The target is a phage gp6-like head-tail connector protein, with the sequence: MAQYVTLEELKQHLNVDFDTDDTYISGLIEPVQLVIESYLNAPLDTFVKDNKIDARIWHAVRILVANYYANREEVTFATPNIIPGHVMLLLQPLKRYT

The starting design is a helical minibinder of 89 residues: SESIPQKYQRLLQEALQRLKNMKDKYGEYISQEEMMELLGLYLATKKLLQEVEKDPDSKELQAQFEEKFDEFEKRFDEVLAEAEEKANQ

Structure prediction before any mutation:
């Protein structure tokens, strides 16, 4: 699966200027992209134009990675809360139903 | 020669690959809810690995990782078996 955000983009978004979490942060990209893909019910590459992913997906990846990186016990790992409602609203126009 | 954190990282890398392979092969037989559940268990286990890396000698953290990883593995096997059954109908 292609990665549609870079580690450096994520570190800027997270305001992280050290390297000790690099492996953890970059390792969140693919599972977060799979969460979004499962929600949209279509392969993410169907939303790529001119080698760029749809901006809503790009933003969703950054938001979800930040949530998983910064939040611990306060963000439950329960399945119903895996995508915040405002991220679902952002992605809703892209969602496929069959 | 593999440390405990290195072993756990390898187990998670292999688990994510198995999840991707199952989705690629049987995705039409797996519900959105099942896929979200598995990814949630994966991400929870990955968070515990980060805690293990901060305190590698903690037997408590190791046990928490192993319990969550076992939960992921059991649920993965159930989802895969059900998807394979649906594919053969």
């Amino acid at each position: 699966m292609a990665q549609y955000v870079t580690l450096e983009e994520l570190k800027q978004h997270l305001n992280v200027d050290f390297d000790t979490d690099d492996t953890y942060i970059s390792g969140l990209i693919e599972p977060v992209q799979l969460v979004i893909e499962s929600y949209l019910n279509a392969p993410l590459d169907t939303f790529v134009k001119d080698n760029k992913i749809d901006a809503r997906i790009w933003h969703a990846v950054r938001i979800l990675v930040a949530n998983y990186y910064a939040n611990r016990e306060e963000v439950t790992f329960a399945t119903p809360n895996i995508i915040p409602g405002h991220v679902m609203l952002l992605l809703q126009p892209l969602k496929r139903y069959t | 020669s593999e440390s405990i954190p290195q072993k756990y990282q390898r187990l998670l890398q292999e688990a994510l690959q198995r999840l991707k392979n199952m989705k690629d092969k049987y995705g039409e037989y797996i519900s959105q809810e099942e896929m979200m559940e598995l990814l949630g268990l994966y991400l929870a286990t990955k968070k515990l690995l980060q805690e293990v890396e901060k305190d590698p000698d903690s037997k408590e953290l190791q046990a928490q990782f192993e319990e969550k990883f076992d939960e992921f593995e059991k649920r993965f096997d159930e989802v895969l078996a059900e998807a394979e059954e649906k594919a053969n109908q």

The binder lays its second helix across the target. Binder M35, M36 and L39 meet a patch formed by target L34, V35, S38, Y39, I82 and I83, while binder Y42 and L43 cover target P31. Further along, the helix passes target Y24, G27 and L28 and the stretch from R72 to F77. From the binder's first helix, K20 and K23 form salt bridges with target E30 and E37.

All structures and outcomes here are computed, and none has been measured in a laboratory. Each mutant is made from the best design so far and compared with it.

K47M+Q50R is predicted to improve binding. Binder K47 lay against target R72 and F77 and hydrogen-bonded to the Y69 backbone; methionine instead nestles among target Y68, N71, V75, T76 and F77. Arginine at 50 keeps the glutamine's contact with target Y24, takes over the bond to Y69 and adds a salt bridge to D21. Either replacement could be responsible, and both are carried forward.

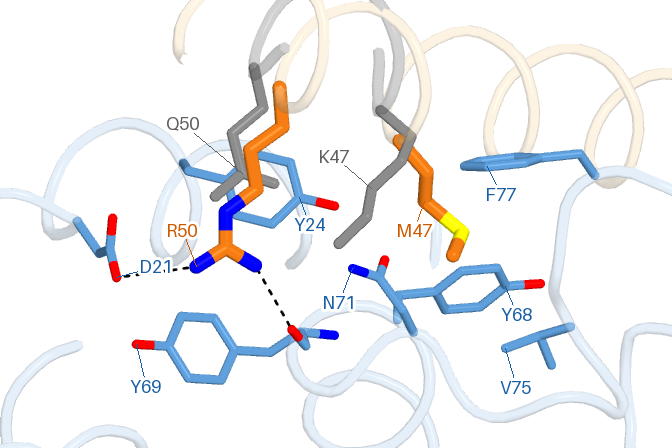
K47M+Q50R near target D21, Y24, Y69 and F77, with old side chains in gray, new ones in orange and target residues in blue. Throughout, dashed lines are the polar contacts of just the one model drawn; only those that persist from model to model count as bonds in the text.

G40A leaves predicted affinity about the same. Alanine firms up the glycine's marginal contact with target I82, but one methyl group apparently adds little. Glycine stays.

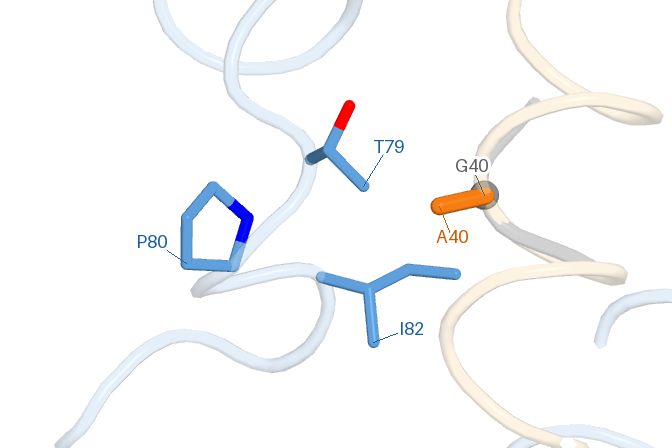
G40A beside target T79, P80 and I82.

L39Q+G40M is strongly disfavored by the calculation. Binder L39 rested on target L34 and V35, but the mutant cannot be placed reliably, so its contacts are unknown. A polar amide on that hydrophobic patch, extra bulk at 40, or both may be the cause. Neither is kept.

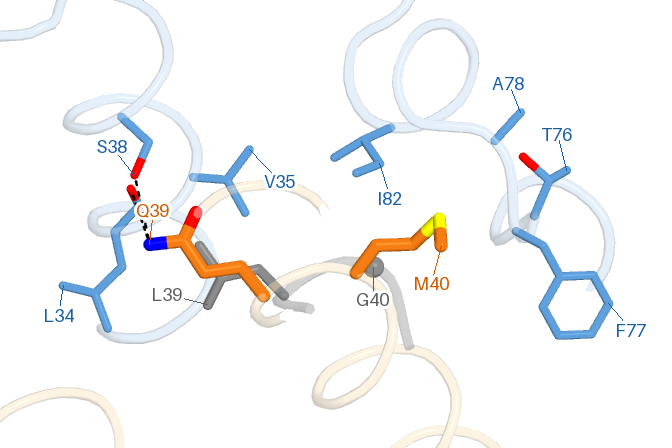
L39Q+G40M with target L34, V35 and I82.

With L16I+E51Y, the modelled interface deteriorates. Isoleucine, in the binder's first helix, settles on target L34, which leucine only grazed. Tyrosine at 51 trades a hydrogen bond to target N71 for contact with F77, and binder M36 loses target S38. The new packing seems not to repay these losses, and the pair is dropped.

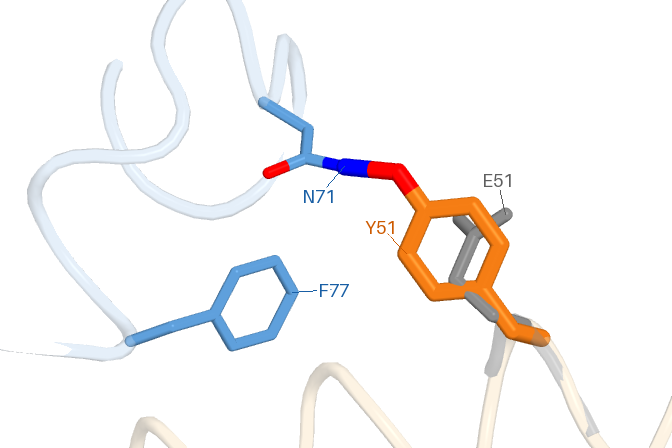
E51Y near target N71 and F77.

L41F makes little difference to predicted binding. Neither side chain has a lasting contact with the target, which probably explains this, although binder M36 again loses target S38. Leucine remains.

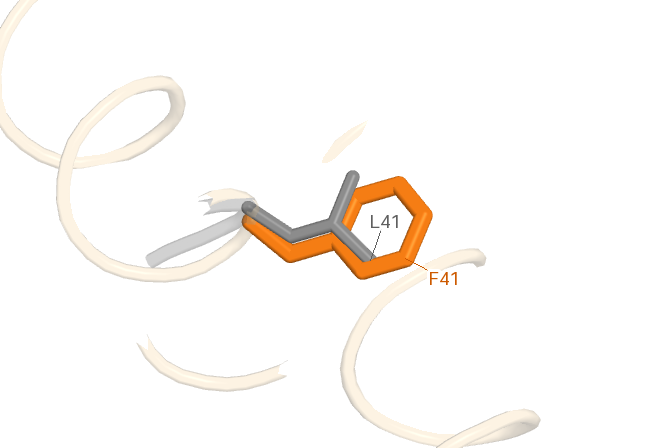
L41F, with no target residue close enough to draw.

K46L+R50Q is predicted to boost binding. Leucine touches the same target residues as lysine did, Y24, G27 and L28, and plausibly suits this uncharged surface better. Back at 50, glutamine makes a hydrogen bond to target D21 in place of the salt bridge, keeping Y24 but giving up Y69. Binder L16 also gains contact with target E30. The contributions cannot be separated, and the best design so far becomes K46L+K47M relative to the start.

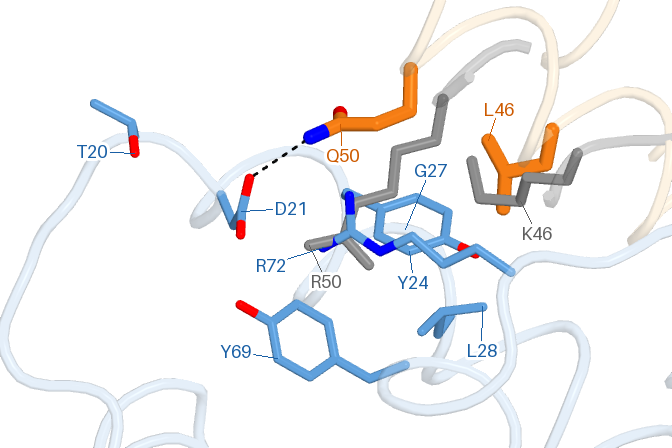
K46L+R50Q with target D21, Y24, G27 and L28.

For L43M, predicted affinity is much lower. Binder L43 sits against target P31, Y68 and F77; methionine keeps the first two and exchanges F77 for L28. That shift hardly explains so large a drop, though branched leucine may fit this spot better than a flexible, unbranched chain. Leucine is retained.

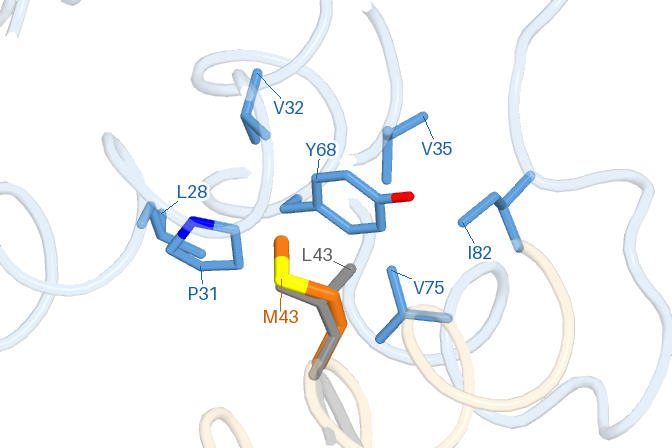
L43M among target L28, P31 and Y68.

M36R+E51D is predicted to impair binding. Binder M36 spans target V35, S38, Y39, I82 and I83, of which arginine keeps only I82. Aspartate at 51 forms a salt bridge with target R72, which glutamate scarcely reached. The likeliest reading is that losing a broad, largely hydrophobic contact outweighs the new charge pair. Both replacements are discarded.

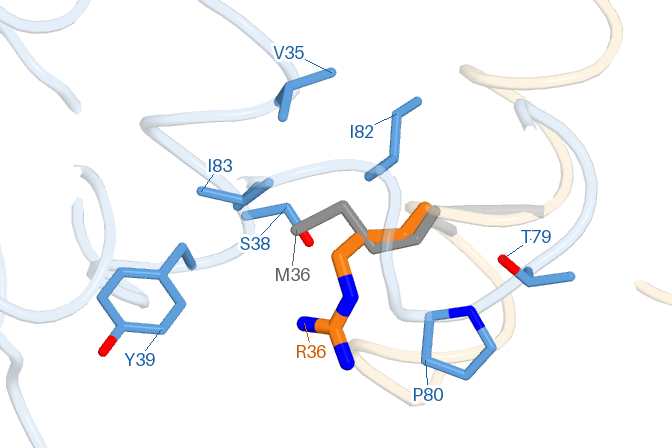
M36R facing target V35, S38, Y39, I82 and I83.

The calculation disfavors Y42F+A44L. Phenylalanine covers target P31 as tyrosine did, while leucine at 44 reaches target V75, where alanine only brushed E74 and F77. Contacts from the binder's first helix shift too. None of this clearly accounts for the result, and the mutant is set aside.

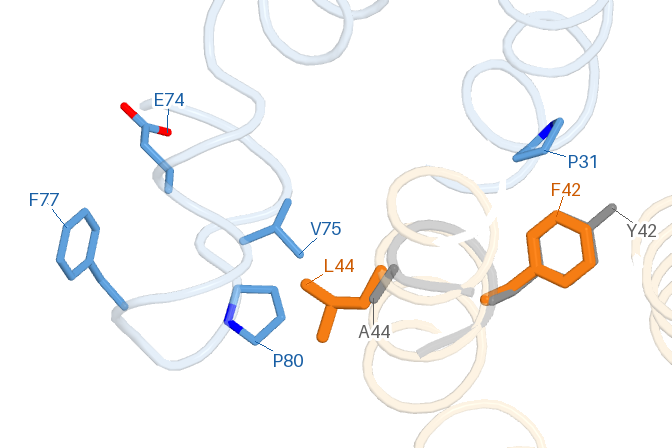
Y42F+A44L near target P31, E74, V75 and F77.

With L39V+G40M, the modelled interface deteriorates sharply. The shorter valine keeps target V35 but exchanges L34 for P31, and methionine at 40 extends to target V75, T79 and I82. Meanwhile binder M36 loses target V35 and S38, and binder L46 loses target L28. Both mutants containing G40M fare badly, suggesting that bulk here displaces the helix, but both also remove L39. Neither replacement is adopted.

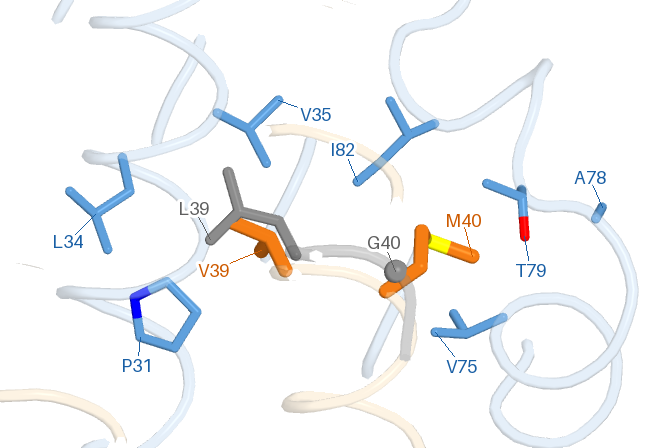
L39V+G40M with target P31, L34, V35, V75 and I82.

Q32W is predicted to diminish binding. Tryptophan lies on target S38, Y39 and I83, where glutamine made only light contact. However, binder M36 loses target S38 and Y39, so the large ring may simply compete with a well-placed neighbor. Glutamine stays.

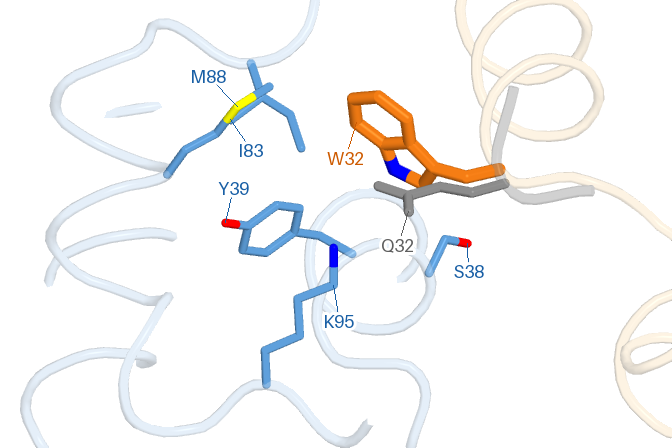
Q32W beside target S38, Y39 and I83.

Q50L lowers predicted affinity. Leucine touches target Y24 and R72 but cannot make the glutamine's hydrogen bond to D21, a plausible reason for the decline. It is not kept.

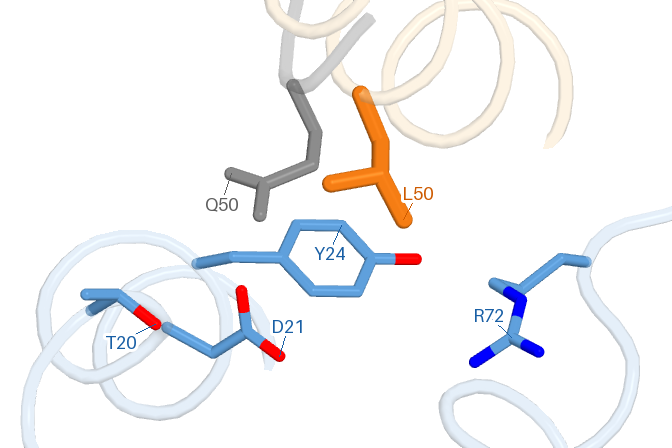
Q50L near target D21, Y24 and R72.

Q50V is disfavored by the calculation as well. Valine preserves contact with target Y24 and forfeits the bond to D21. That two differently shaped nonpolar residues both fall short suggests the polar contact matters, and binder Q50 remains.

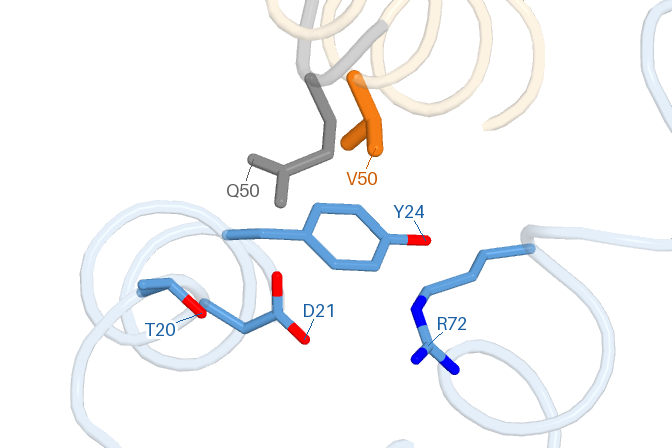
Q50V near target D21, Y24 and R72.

E33A+L46K is predicted to impair binding severely. Binder position 33 has no stable target contact with either residue. Lysine at 46 meets target Y24, G27 and L28 just as leucine did, but brings a charge back to that surface. This makes L46K the likelier cause, although E33A cannot be excluded. Both are rejected.

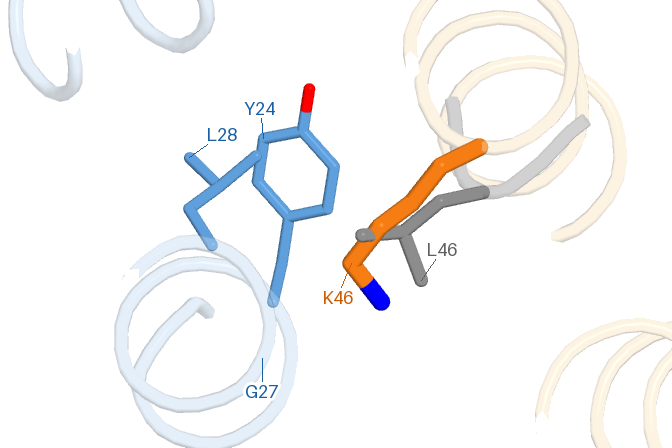
L46K against target Y24, G27 and L28.

With M47S, predicted affinity is essentially unchanged. Methionine's contacts with target R72, E73 and F77 give way to a hydrogen bond from serine to the R72 backbone. A large hydrophobic residue thus seems dispensable here, but M47 stays in the binder.

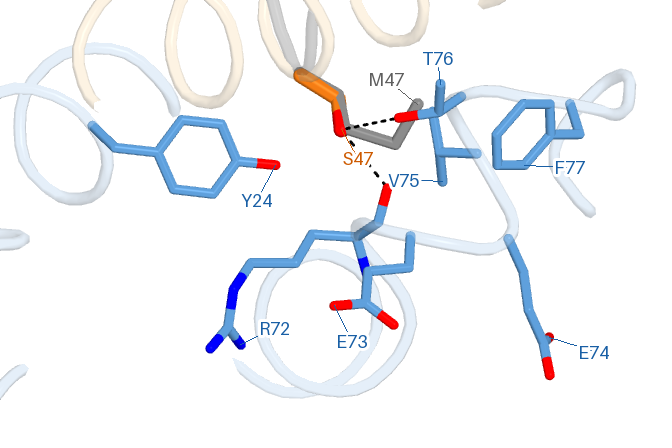
M47S alongside target R72, E73 and F77.

A44Y is favored by the calculation. Where alanine hardly reached target E74 and F77, tyrosine lies against both and against E73, and binder E51 gains a salt bridge to target R72. The ring probably fills space left open by alanine, with a hydroxyl suited to the polar surroundings. This mutant becomes the best design so far.

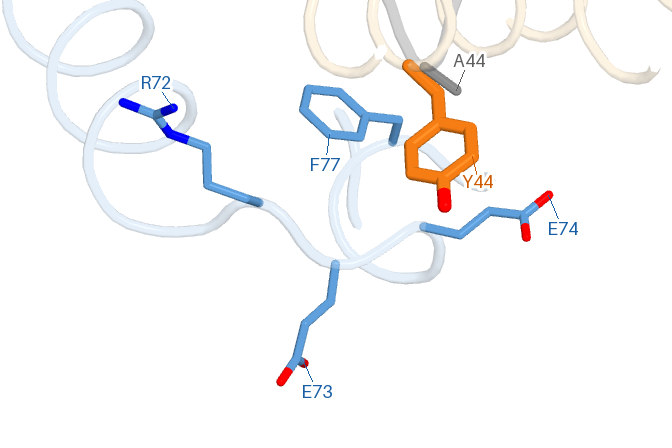
A44Y with target R72, E73, E74 and F77.

Y44R+Q50M gives a lower predicted affinity. Arginine keeps target F77 but loses E73 and E74, despite their opposite charge, and the salt bridge from binder K68 to target E74 disappears. Methionine at 50 stays on target Y24 without the glutamine's hydrogen bonds to D21 and R72. Either loss could matter, and neither replacement is carried forward.

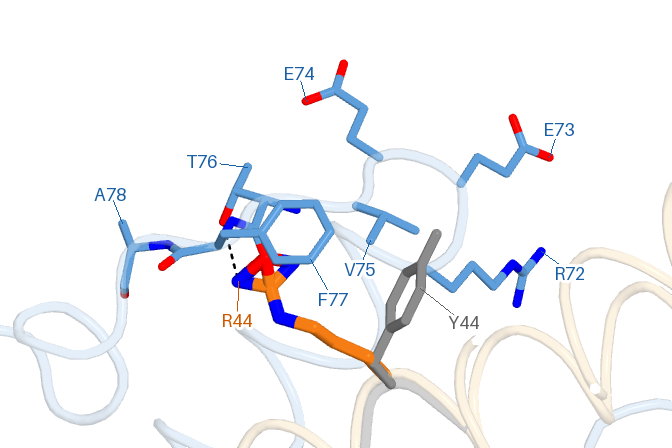
Y44R near target E73, E74 and F77.

Y42R is predicted to diminish binding greatly. The tyrosine ring rested on target P31, whereas the arginine mutant yields no dependable binding geometry. Aromatic rings stack well against proline, and a flexible, charged chain is probably a poor substitute. Tyrosine is retained.

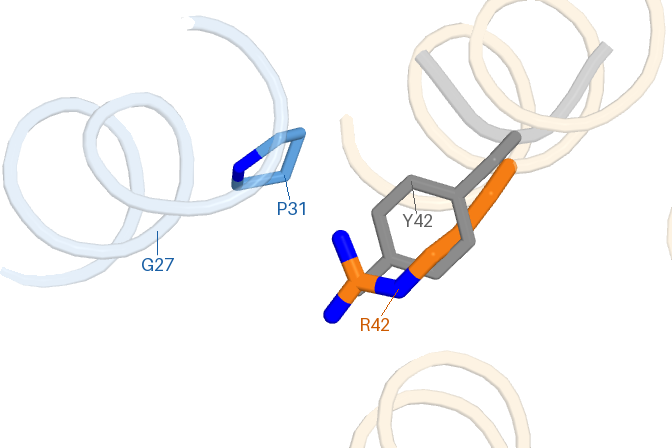
Y42R beside target G27 and P31.

The best design overall is A44Y+K46L+K47M, which has a confidently modelled interface and is predicted to bind far better than the start: SESIPQKYQRLLQEALQRLKNMKDKYGEYISQEEMMELLGLYLYTLMLLQEVEKDPDSKELQAQFEEKFDEFEKRFDEVLAEAEEKANQ

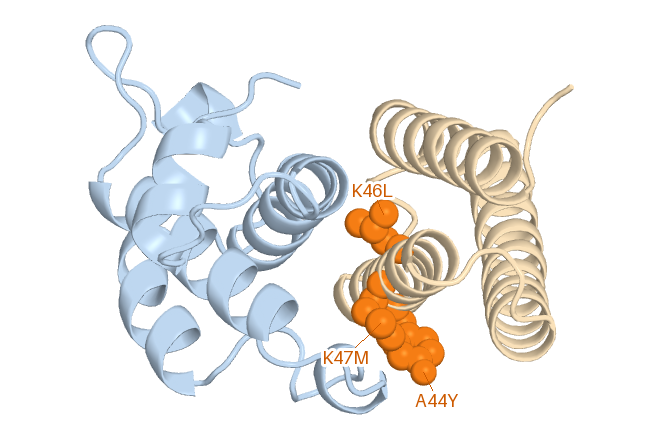
The final complex, with the target in pale blue, the binder in pale orange and the side chains of A44Y+K46L+K47M as orange spheres.

Against this target, the predictions favor a binder helix with a closely fitted hydrophobic and aromatic face. That means methionine at 36 on the target patch around Y39 and I82, leucine at 39 on target L34 and V35, and tyrosine at 42 with leucine at 43 over target P31. They also favor tyrosine at 44 against target E73, E74 and F77, and probably leucine at 46 on target Y24, G27 and L28. Binder position 50 does best with a polar side chain that bonds to target D21, while 41 and 47 tolerate at least some change. Around the edge, binder K20, K23, E51, K54 and K68 supply modelled salt bridges.

The predictions argue against arginine at 42, methionine at 43, tryptophan at 32 and nonpolar residues at 50. On the less direct evidence of paired replacements, they also discourage charge at 36 or 46, and a bulky residue at 40 combined with a shorter or polar one at 39.